# Nanobody substitutions against a bacterial ABM domain-containing protein

Our target, a bacterial ABM domain-containing protein: MECFIFARFHARRGNESAVARALLEVVAPSREEPGCLSIHAFRSTRDPQLFYIHSRWKDEAAFENHAGLPHTVRFVGRVETLIDHPLEVTRAERIG

Our starting nanobody, numbered sequentially along the chain: QVQLAETGGGLVQPGGARTLSCAASESITSLTRIGWYRQAPGKPRELVAEIARSGRINYGDSLKGRFTISRDNAANTVNLQMNNLAPEDTALYYCNAKQWYGDRYYAYWGQGTQVTVSS

The two are predicted to dock like this:
Amino acid sequence: MECFIFARFHARRGNESAVARALLEVVAPSREEPGCLSIHAFRSTRDPQLFYIHSRWKDEAAFENHAGLPHTVRFVGRVETLIDHPLEVTRAERIG
Amino acid sequence: QVQLAETGGGLVQPGGARTLSCAASESITSLTRIGWYRQAPGKPRELVAEIARSGRINYGDSLKGRFTISRDNAANTVNLQMNNLAPEDTALYYCNAKQWYGDRYYAYWGQGTQVTVSS
């Protein structure tokens, strides 16, 4: 079944632009993966430090493959230096 | 919670070989992914090699086929065989594991083991 992933990033003050750039850099190649159905990056309208990625995957295996790819690994390593809370990655099912 | 302990680091001559081992507190065959990262002074941490639960292996781009990762299910360790070592391979090598607990994805790190390549 399709796998839905919500990732949440809280940028350290002053790193907001760097986080935004990192998100854009990972989204483009991720969208080209055969198992990626959609992926988009978001910034909170009220909190400039708060960012999200929502992604849709063919199945859980497609997400696990994505999580191990070089562009994803580089992104995670980069963004972890820029955020002040642990990266949160949550899987969910669609209910609507 | 996954605890990881690295062994096998030390001083190595250029052209030499070394095997790193990572012992895990949980079964390595049940972890979503487990593998090795390294960090040289002043550089970002980078992937060396990683094995998914499925057995799929991903290698970092800079290794040029010199490194091999494997799982030892009986010892519950993941091992990194490093061949033809060069000064550029000098780094702190970390074991890393990833696992789902409930609906949340977690990453776990060992303390690292130093590999130093010098004449």

All structures and binding effects here are computed predictions, not experimental measurements.

## CDR1 and the target's helical surface

We begin with two substitutions in the binder's CDR1, T32→N and R33→F. T32 rests against the target's E64, and R33 against its G68. This design ranks lower than the start. N32 hydrogen-bonds to E64, and F33 lies against that same glutamate. An aromatic ring may be a poor replacement for arginine beside an acid, though either substitution could be responsible.

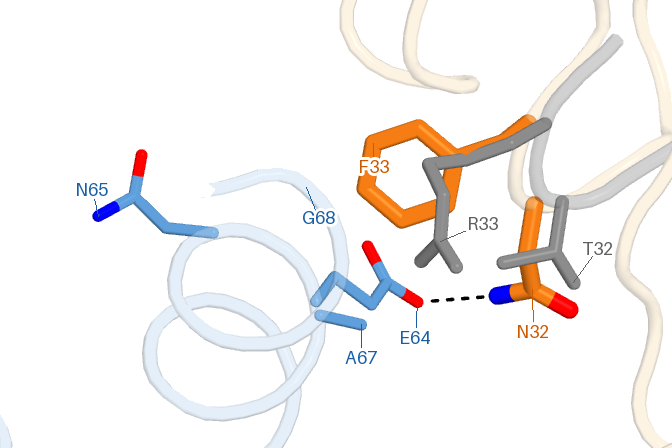
T32→N and R33→F near target E64, N65, A67 and G68, with old side chains gray, new ones orange and target residues blue. Each close-up shows one of several predicted models, with close polar atoms joined by dashes; the discussion ignores those that don't recur across predictions.

## CDR3 and the target's strand

Now take D103→F and Y105→V. These CDR3 residues pair backbone to backbone with the target's R91 and V89, respectively, and Y105 also hydrogen-bonds to its E64. Predicted affinity is far lower, and the model cannot place the binder reliably. Valine lacks tyrosine's reach and hydroxyl, and phenylalanine removes a negative charge near R91, so both are plausible causes.

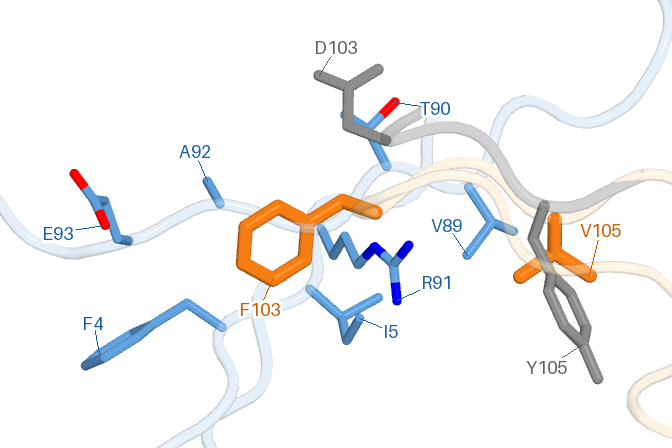
D103→F and Y105→V, overlaid on the earlier pose beside target V89, T90 and R91.

What about R104→K with Y105→D? R104 leans on the target's E88, while Y105 spans its strand at V89 and its helix at E64. The design ranks far lower, again without a dependable binding position. Lysine preserves the charge at 104, so I suspect the aspartate, which removes a ring and could bring an acid close to E64.

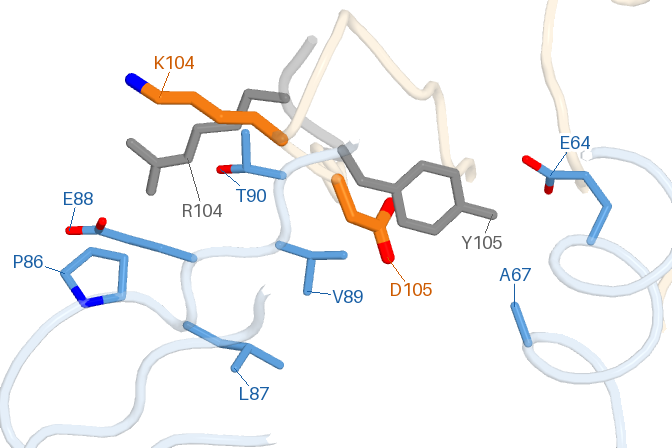
R104→K and Y105→D, overlaid on the earlier pose near target E64, E88 and V89.

Next come R104→Q and A107→M, both in CDR3. R104 contacts the target's E88, and A107 has no lasting contact. This one ranks higher and becomes the best design so far, so we keep both substitutions. The binder settles into a different position, with Q104 resting on and hydrogen-bonding to the target's T90, and M107 grazing its A67. A neutral amide may suit threonine well, but we cannot separate that from the methionine or the repositioning.

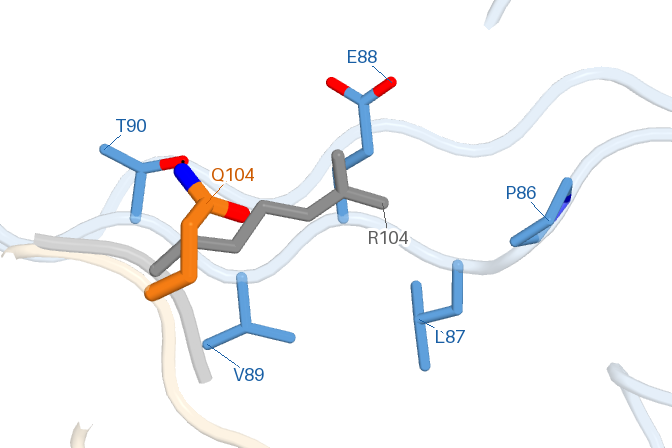
R104→Q beside the target's stretch from P86 to T90.

## CDR3 between helix and strand

From there we try K98→G and D103→Q. In CDR3, K98 lies against the target's A67, while D103 touches its T90 and pairs with the backbone of R91. Predicted affinity is much lower. G98 loses hold of the target. Q103 keeps the backbone pairing and adds a hydrogen bond to R91, but the binder's G102 loses its own bond there. Glycine may leave a gap and loosen the loop, and the lost aspartate may matter too.

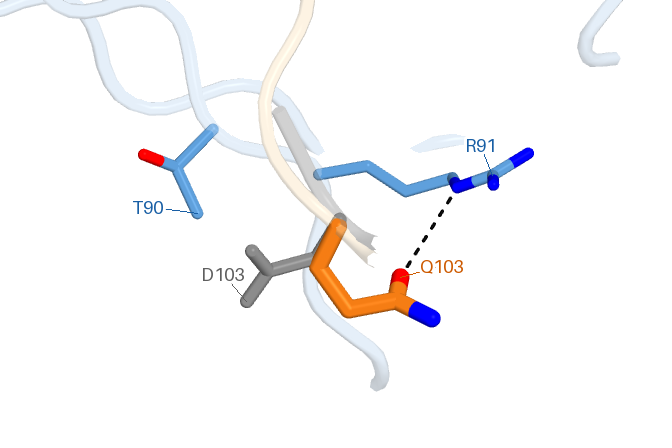
D103→Q beside target T90 and R91.

Consider K98→R together with Y101→R. K98 touches the target's A67, and Y101, also in CDR3, makes no regular contact. The design ranks higher, and we carry both forward in the new best design so far. R98 forms a salt bridge with the target's E64 and hydrogen-bonds to its backbone. The binder's T32 and Y105 now hydrogen-bond to E64 as well. Arginine's broad, charged tip probably helps organize this cluster, although R101 could contribute without touching the target.

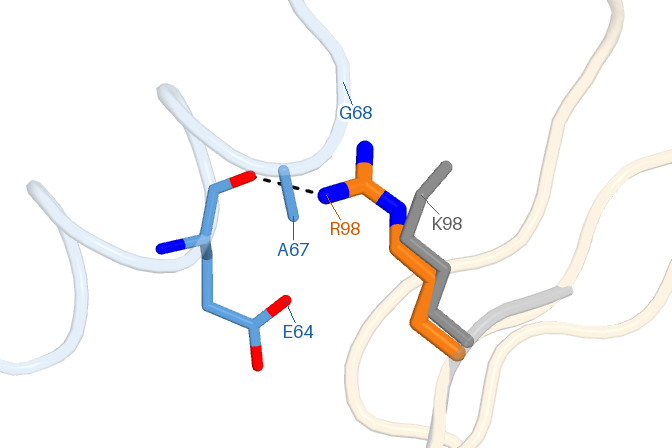
K98→R near target E64, A67 and G68.

We turn to R98→M and Y105→L. Both old residues bond to the target's E64, and Y105 also lies against its F63, A67 and V89. Here predicted affinity is far lower. M98 only brushes E64 and A67. L105 retains contact with F63 and V89, including the backbone pairing, but no longer reaches E64. The likely lesson is that hydrophobic side chains cannot stand in for the polar groups around this glutamate.

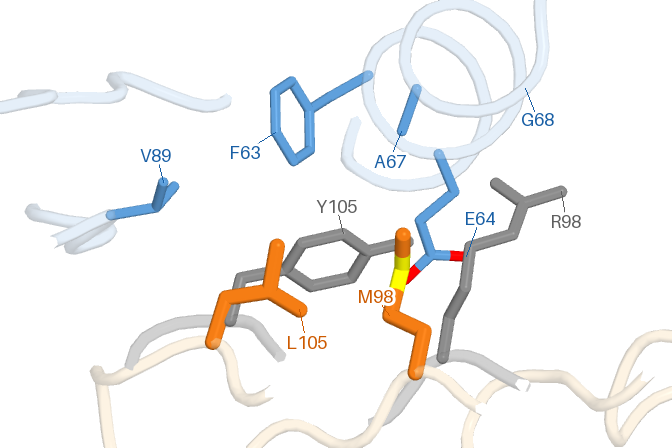
R98→M and Y105→L among target F63, E64, A67, G68 and V89.

Suppose instead we make R98→L and G102→Q. R98 holds the target's E64 by both side chain and backbone, while G102 lightly touches its R91. This design ranks much lower, and no trustworthy arrangement of the complex emerges. Leucine cannot form the salt bridge, and glutamine may restrict a turn that relies on glycine's flexibility.

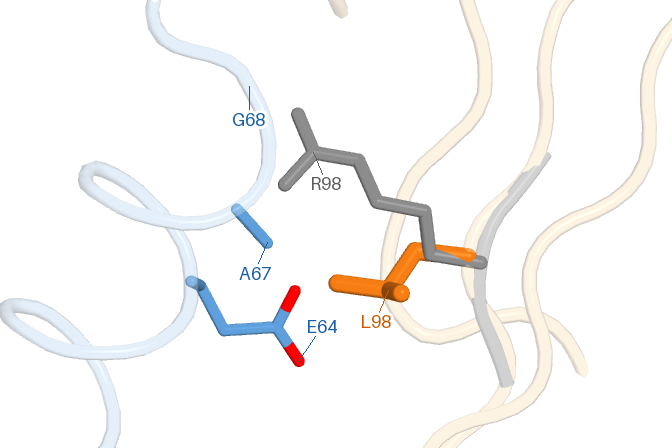
R98→L, overlaid on the earlier pose near target E64, A67 and G68.

## The edge of the interface in CDR1

Our next substitutions are I28→V and L31→F, at CDR1 positions with no persistent target contact. Predicted affinity is higher, making this the best design so far, and both stay. Neither new residue engages the target, and the binder's W100 even loses its hydrogen bond to the target's E64. The contacts do not explain the gain; a change in the loop's internal packing is one possibility.

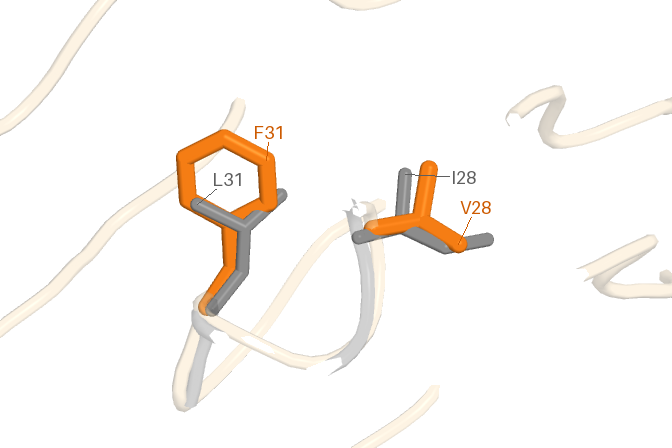
I28→V and L31→F, with no target residue near enough to draw.

## The loops around the target's E64 and R91

Back in CDR3, we try G102→V and Y105→F. G102's backbone hydrogen-bonds to the target's R91, and Y105 bonds to its E64 while resting on F63, A67 and V89. The result ranks lower. V102 preserves the backbone bond, and F105 keeps the hydrophobic contacts and strand pairing. But the bond from 105 to E64 disappears, as does the salt bridge from the binder's R98. That suggests the tyrosine hydroxyl supports the polar cluster, though valine may carry its own cost.

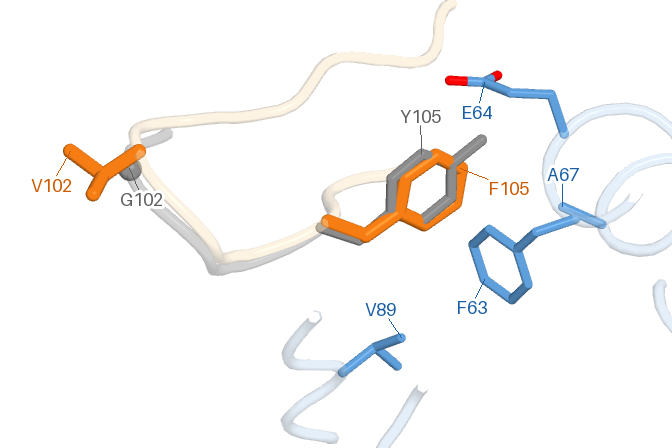
G102→V and Y105→F, shown with target F63, E64, A67 and V89.

Now we pair R33→S with D103→Y. R33 lies along the target's E64 and hydrogen-bonds to its N65, while D103 touches its T90 and pairs with R91. Predicted affinity comes out lower. S33 no longer engages the helix, presumably because it is too short. Y103 keeps the backbone pairing but gives up the T90 contact, so both substitutions lose something.

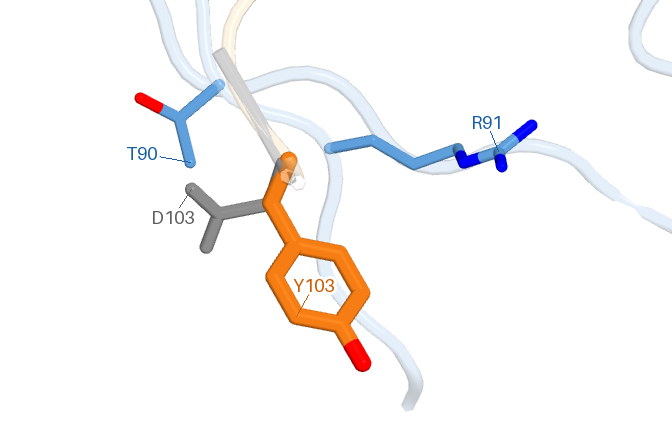
D103→Y next to target T90 and R91.

Here are T32→S in CDR1 and R53→E in CDR2. T32 hydrogen-bonds to the target's E64, and R53 has no consistent contact. This design ranks lower than the best design so far. The binder moves, S32 only skims E64, and the binder's R33 loses its bond to the target's N65. E53 makes no regular contact either. Reversing a charge might disfavor approach to an acidic patch, but that is only an inference.

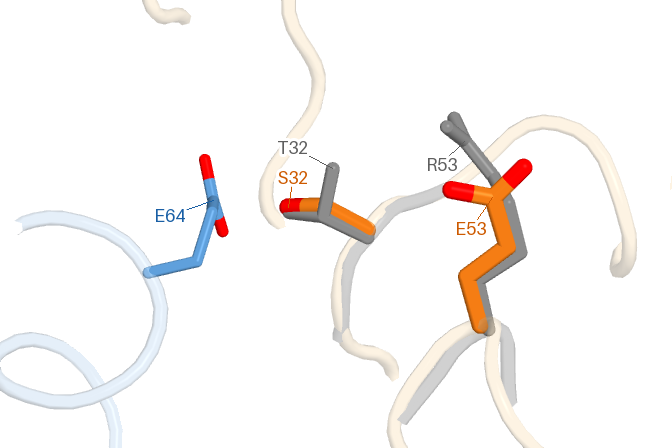
T32→S and R53→E with target E64, the old binder overlaid on the new pose.

Take T32→S again, this time with Y105→R. Both old side chains hydrogen-bond to the target's E64, and Y105 also covers its A67, F63 and V89. Predicted affinity is substantially lower. R105 forms a salt bridge with E64 and keeps the strand pairing, but loses A67. S32 makes only faint contact, and the binder's R98 loses its bond to E64's backbone. A second arginine may disturb the first, and the added charge apparently does not make up for the ring.

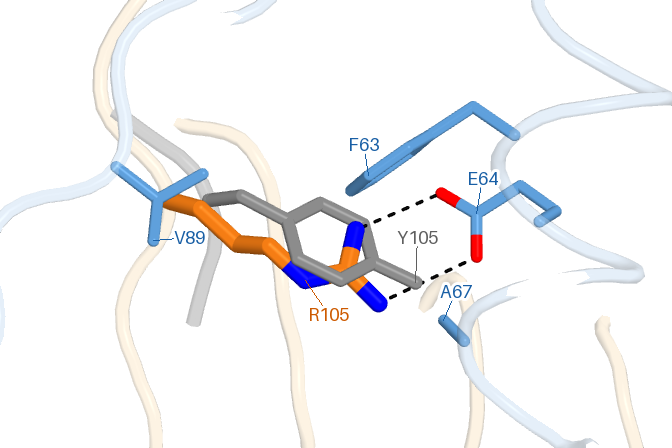
Y105→R among target F63, E64, A67 and V89.

Next we combine R98→K with D103→Y. R98 supplies the salt bridge and a backbone bond to the target's E64, and D103 sits against its T90 and R91. The design ranks far lower. K98 lies against the target's A67 without either bond to E64, and Y103 again loses T90. Lysine behaves just as it did earlier, which suggests that position 98 needs arginine's shape as well as its charge, although the tyrosine may share the blame.

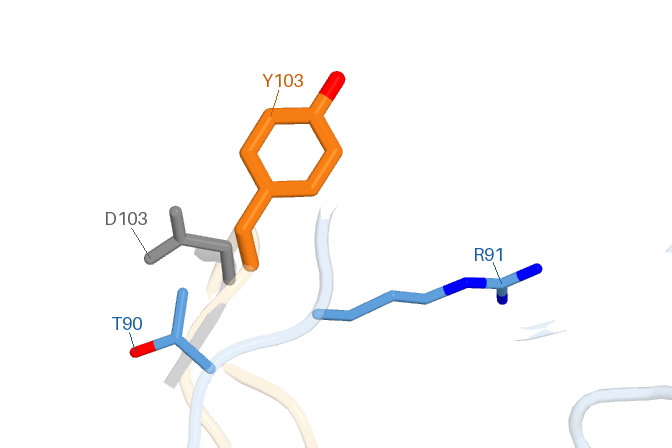
D103→Y shown with target T90 and R91.

Now consider three substitutions: T32→S, S54→D in CDR2 and Q99→L in CDR3. Of the old residues, only T32 regularly contacts the target, through its hydrogen bond to E64. Predicted affinity is higher, so all three enter the best design so far. This time S32 keeps the bond, and the binder's W100 trades a hydrogen bond to the target's E60 for one to E64. D54 and L99 stay out of contact, leaving the gain largely unexplained. Serine evidently can serve at 32, depending on what accompanies it.

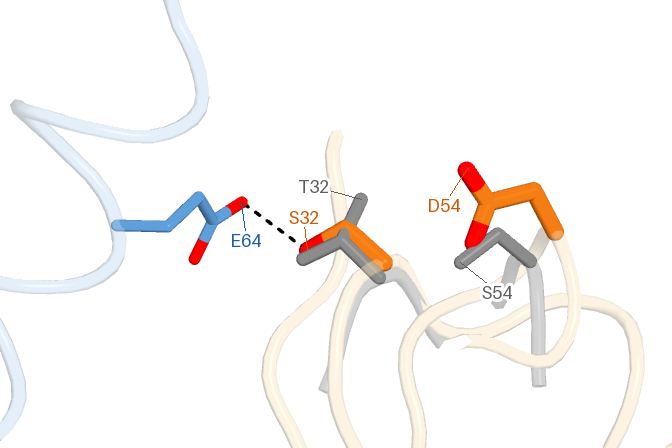
T32→S and S54→D, shown with target E64.

From that design we make S32→R and R33→Y. S32 hydrogen-bonds to the target's E64, while R33 rests on E64 and bonds to its N65. This ranks much lower. R32 gains a salt bridge to E64, and Y33 bonds to E64's backbone and lies over the target's A67 and G68. But the binder is displaced, and its R98 swaps the backbone of E64 for that of A67. The bulkier pair probably gains contacts at the expense of the existing fit.

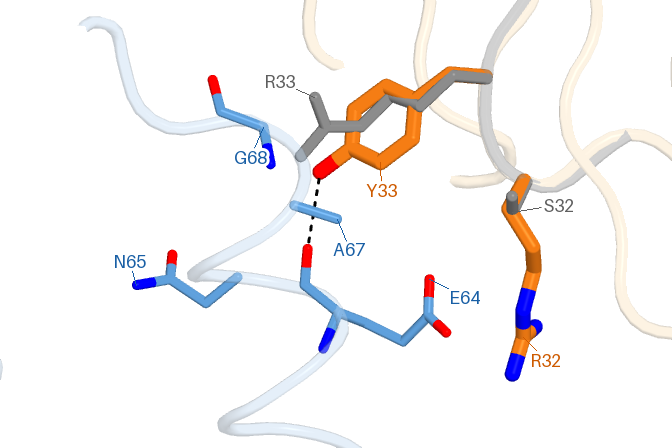
S32→R and R33→Y near target E64, N65, A67 and G68, the old binder overlaid on the new pose.

We also try R33→Y, N58→D and D103→W together. R33 bonds to the target's N65, which N58 in CDR2 just brushes, and D103 contacts its T90 and R91. Predicted affinity is far lower, and the model finds no convincing placement. Large rings at both helix and strand may be hard to accommodate, but we cannot single out any of the three.

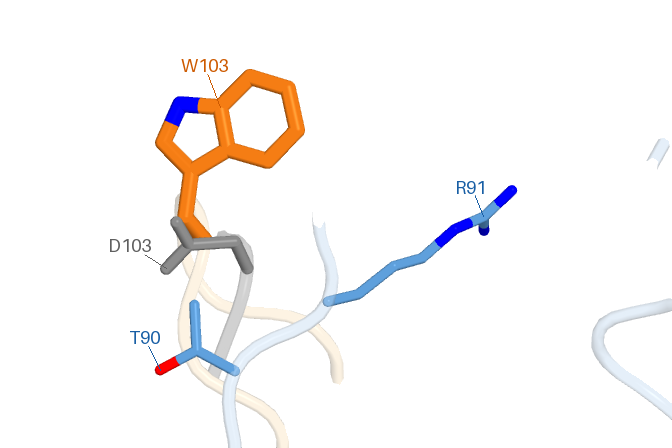
D103→W beside target T90 and R91.

## The whole interface

The best design overall carries I28→V, L31→F, T32→S, S54→D, K98→R, Q99→L, Y101→R, R104→Q and A107→M. It ranks far higher than the start, and its interface is predicted with confidence.

Its sequence: QVQLAETGGGLVQPGGARTLSCAASESVTSFSRIGWYRQAPGKPRELVAEIARDGRINYGDSLKGRFTISRDNAANTVNLQMNNLAPEDTALYYCNARLWRGDQYYMYWGQGTQVTVSS

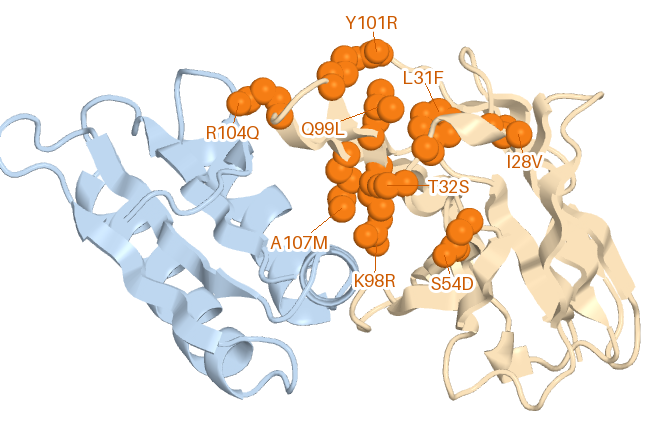
The final complex, with the target pale blue, the binder pale orange and side chains that differ from the start as orange spheres.

So what does this target want? The predictions favor a polar cluster around its E64: arginine at binder position 98, tyrosine at 105, a small hydroxyl side chain at 32, and arginine at 33 reaching on to the target's N65. The binder's W100, never varied, also bonds to E64 and lies against the target's E60, F63 and R91.

Along the strand, they favor backbone pairing from binder positions 103 and 105 to the target's R91 and V89, with aspartate at 103 and glutamine at 104 against its T90. Further contacts come from the binder's M107 on the target's A67, and from the framework, where Y37 meets the target's G68, and R45 and W109 meet its V73.

The predictions argue against replacing the binder's R98, Y105, D103, G102 or R33, and against crowding CDR1 with bulky residues at 32 and 33. Because substitutions always came in groups, these preferences are inferred from recurring patterns. Above all, an extra salt bridge to the target's E64 does not appear to pay when it unsettles the cluster already there.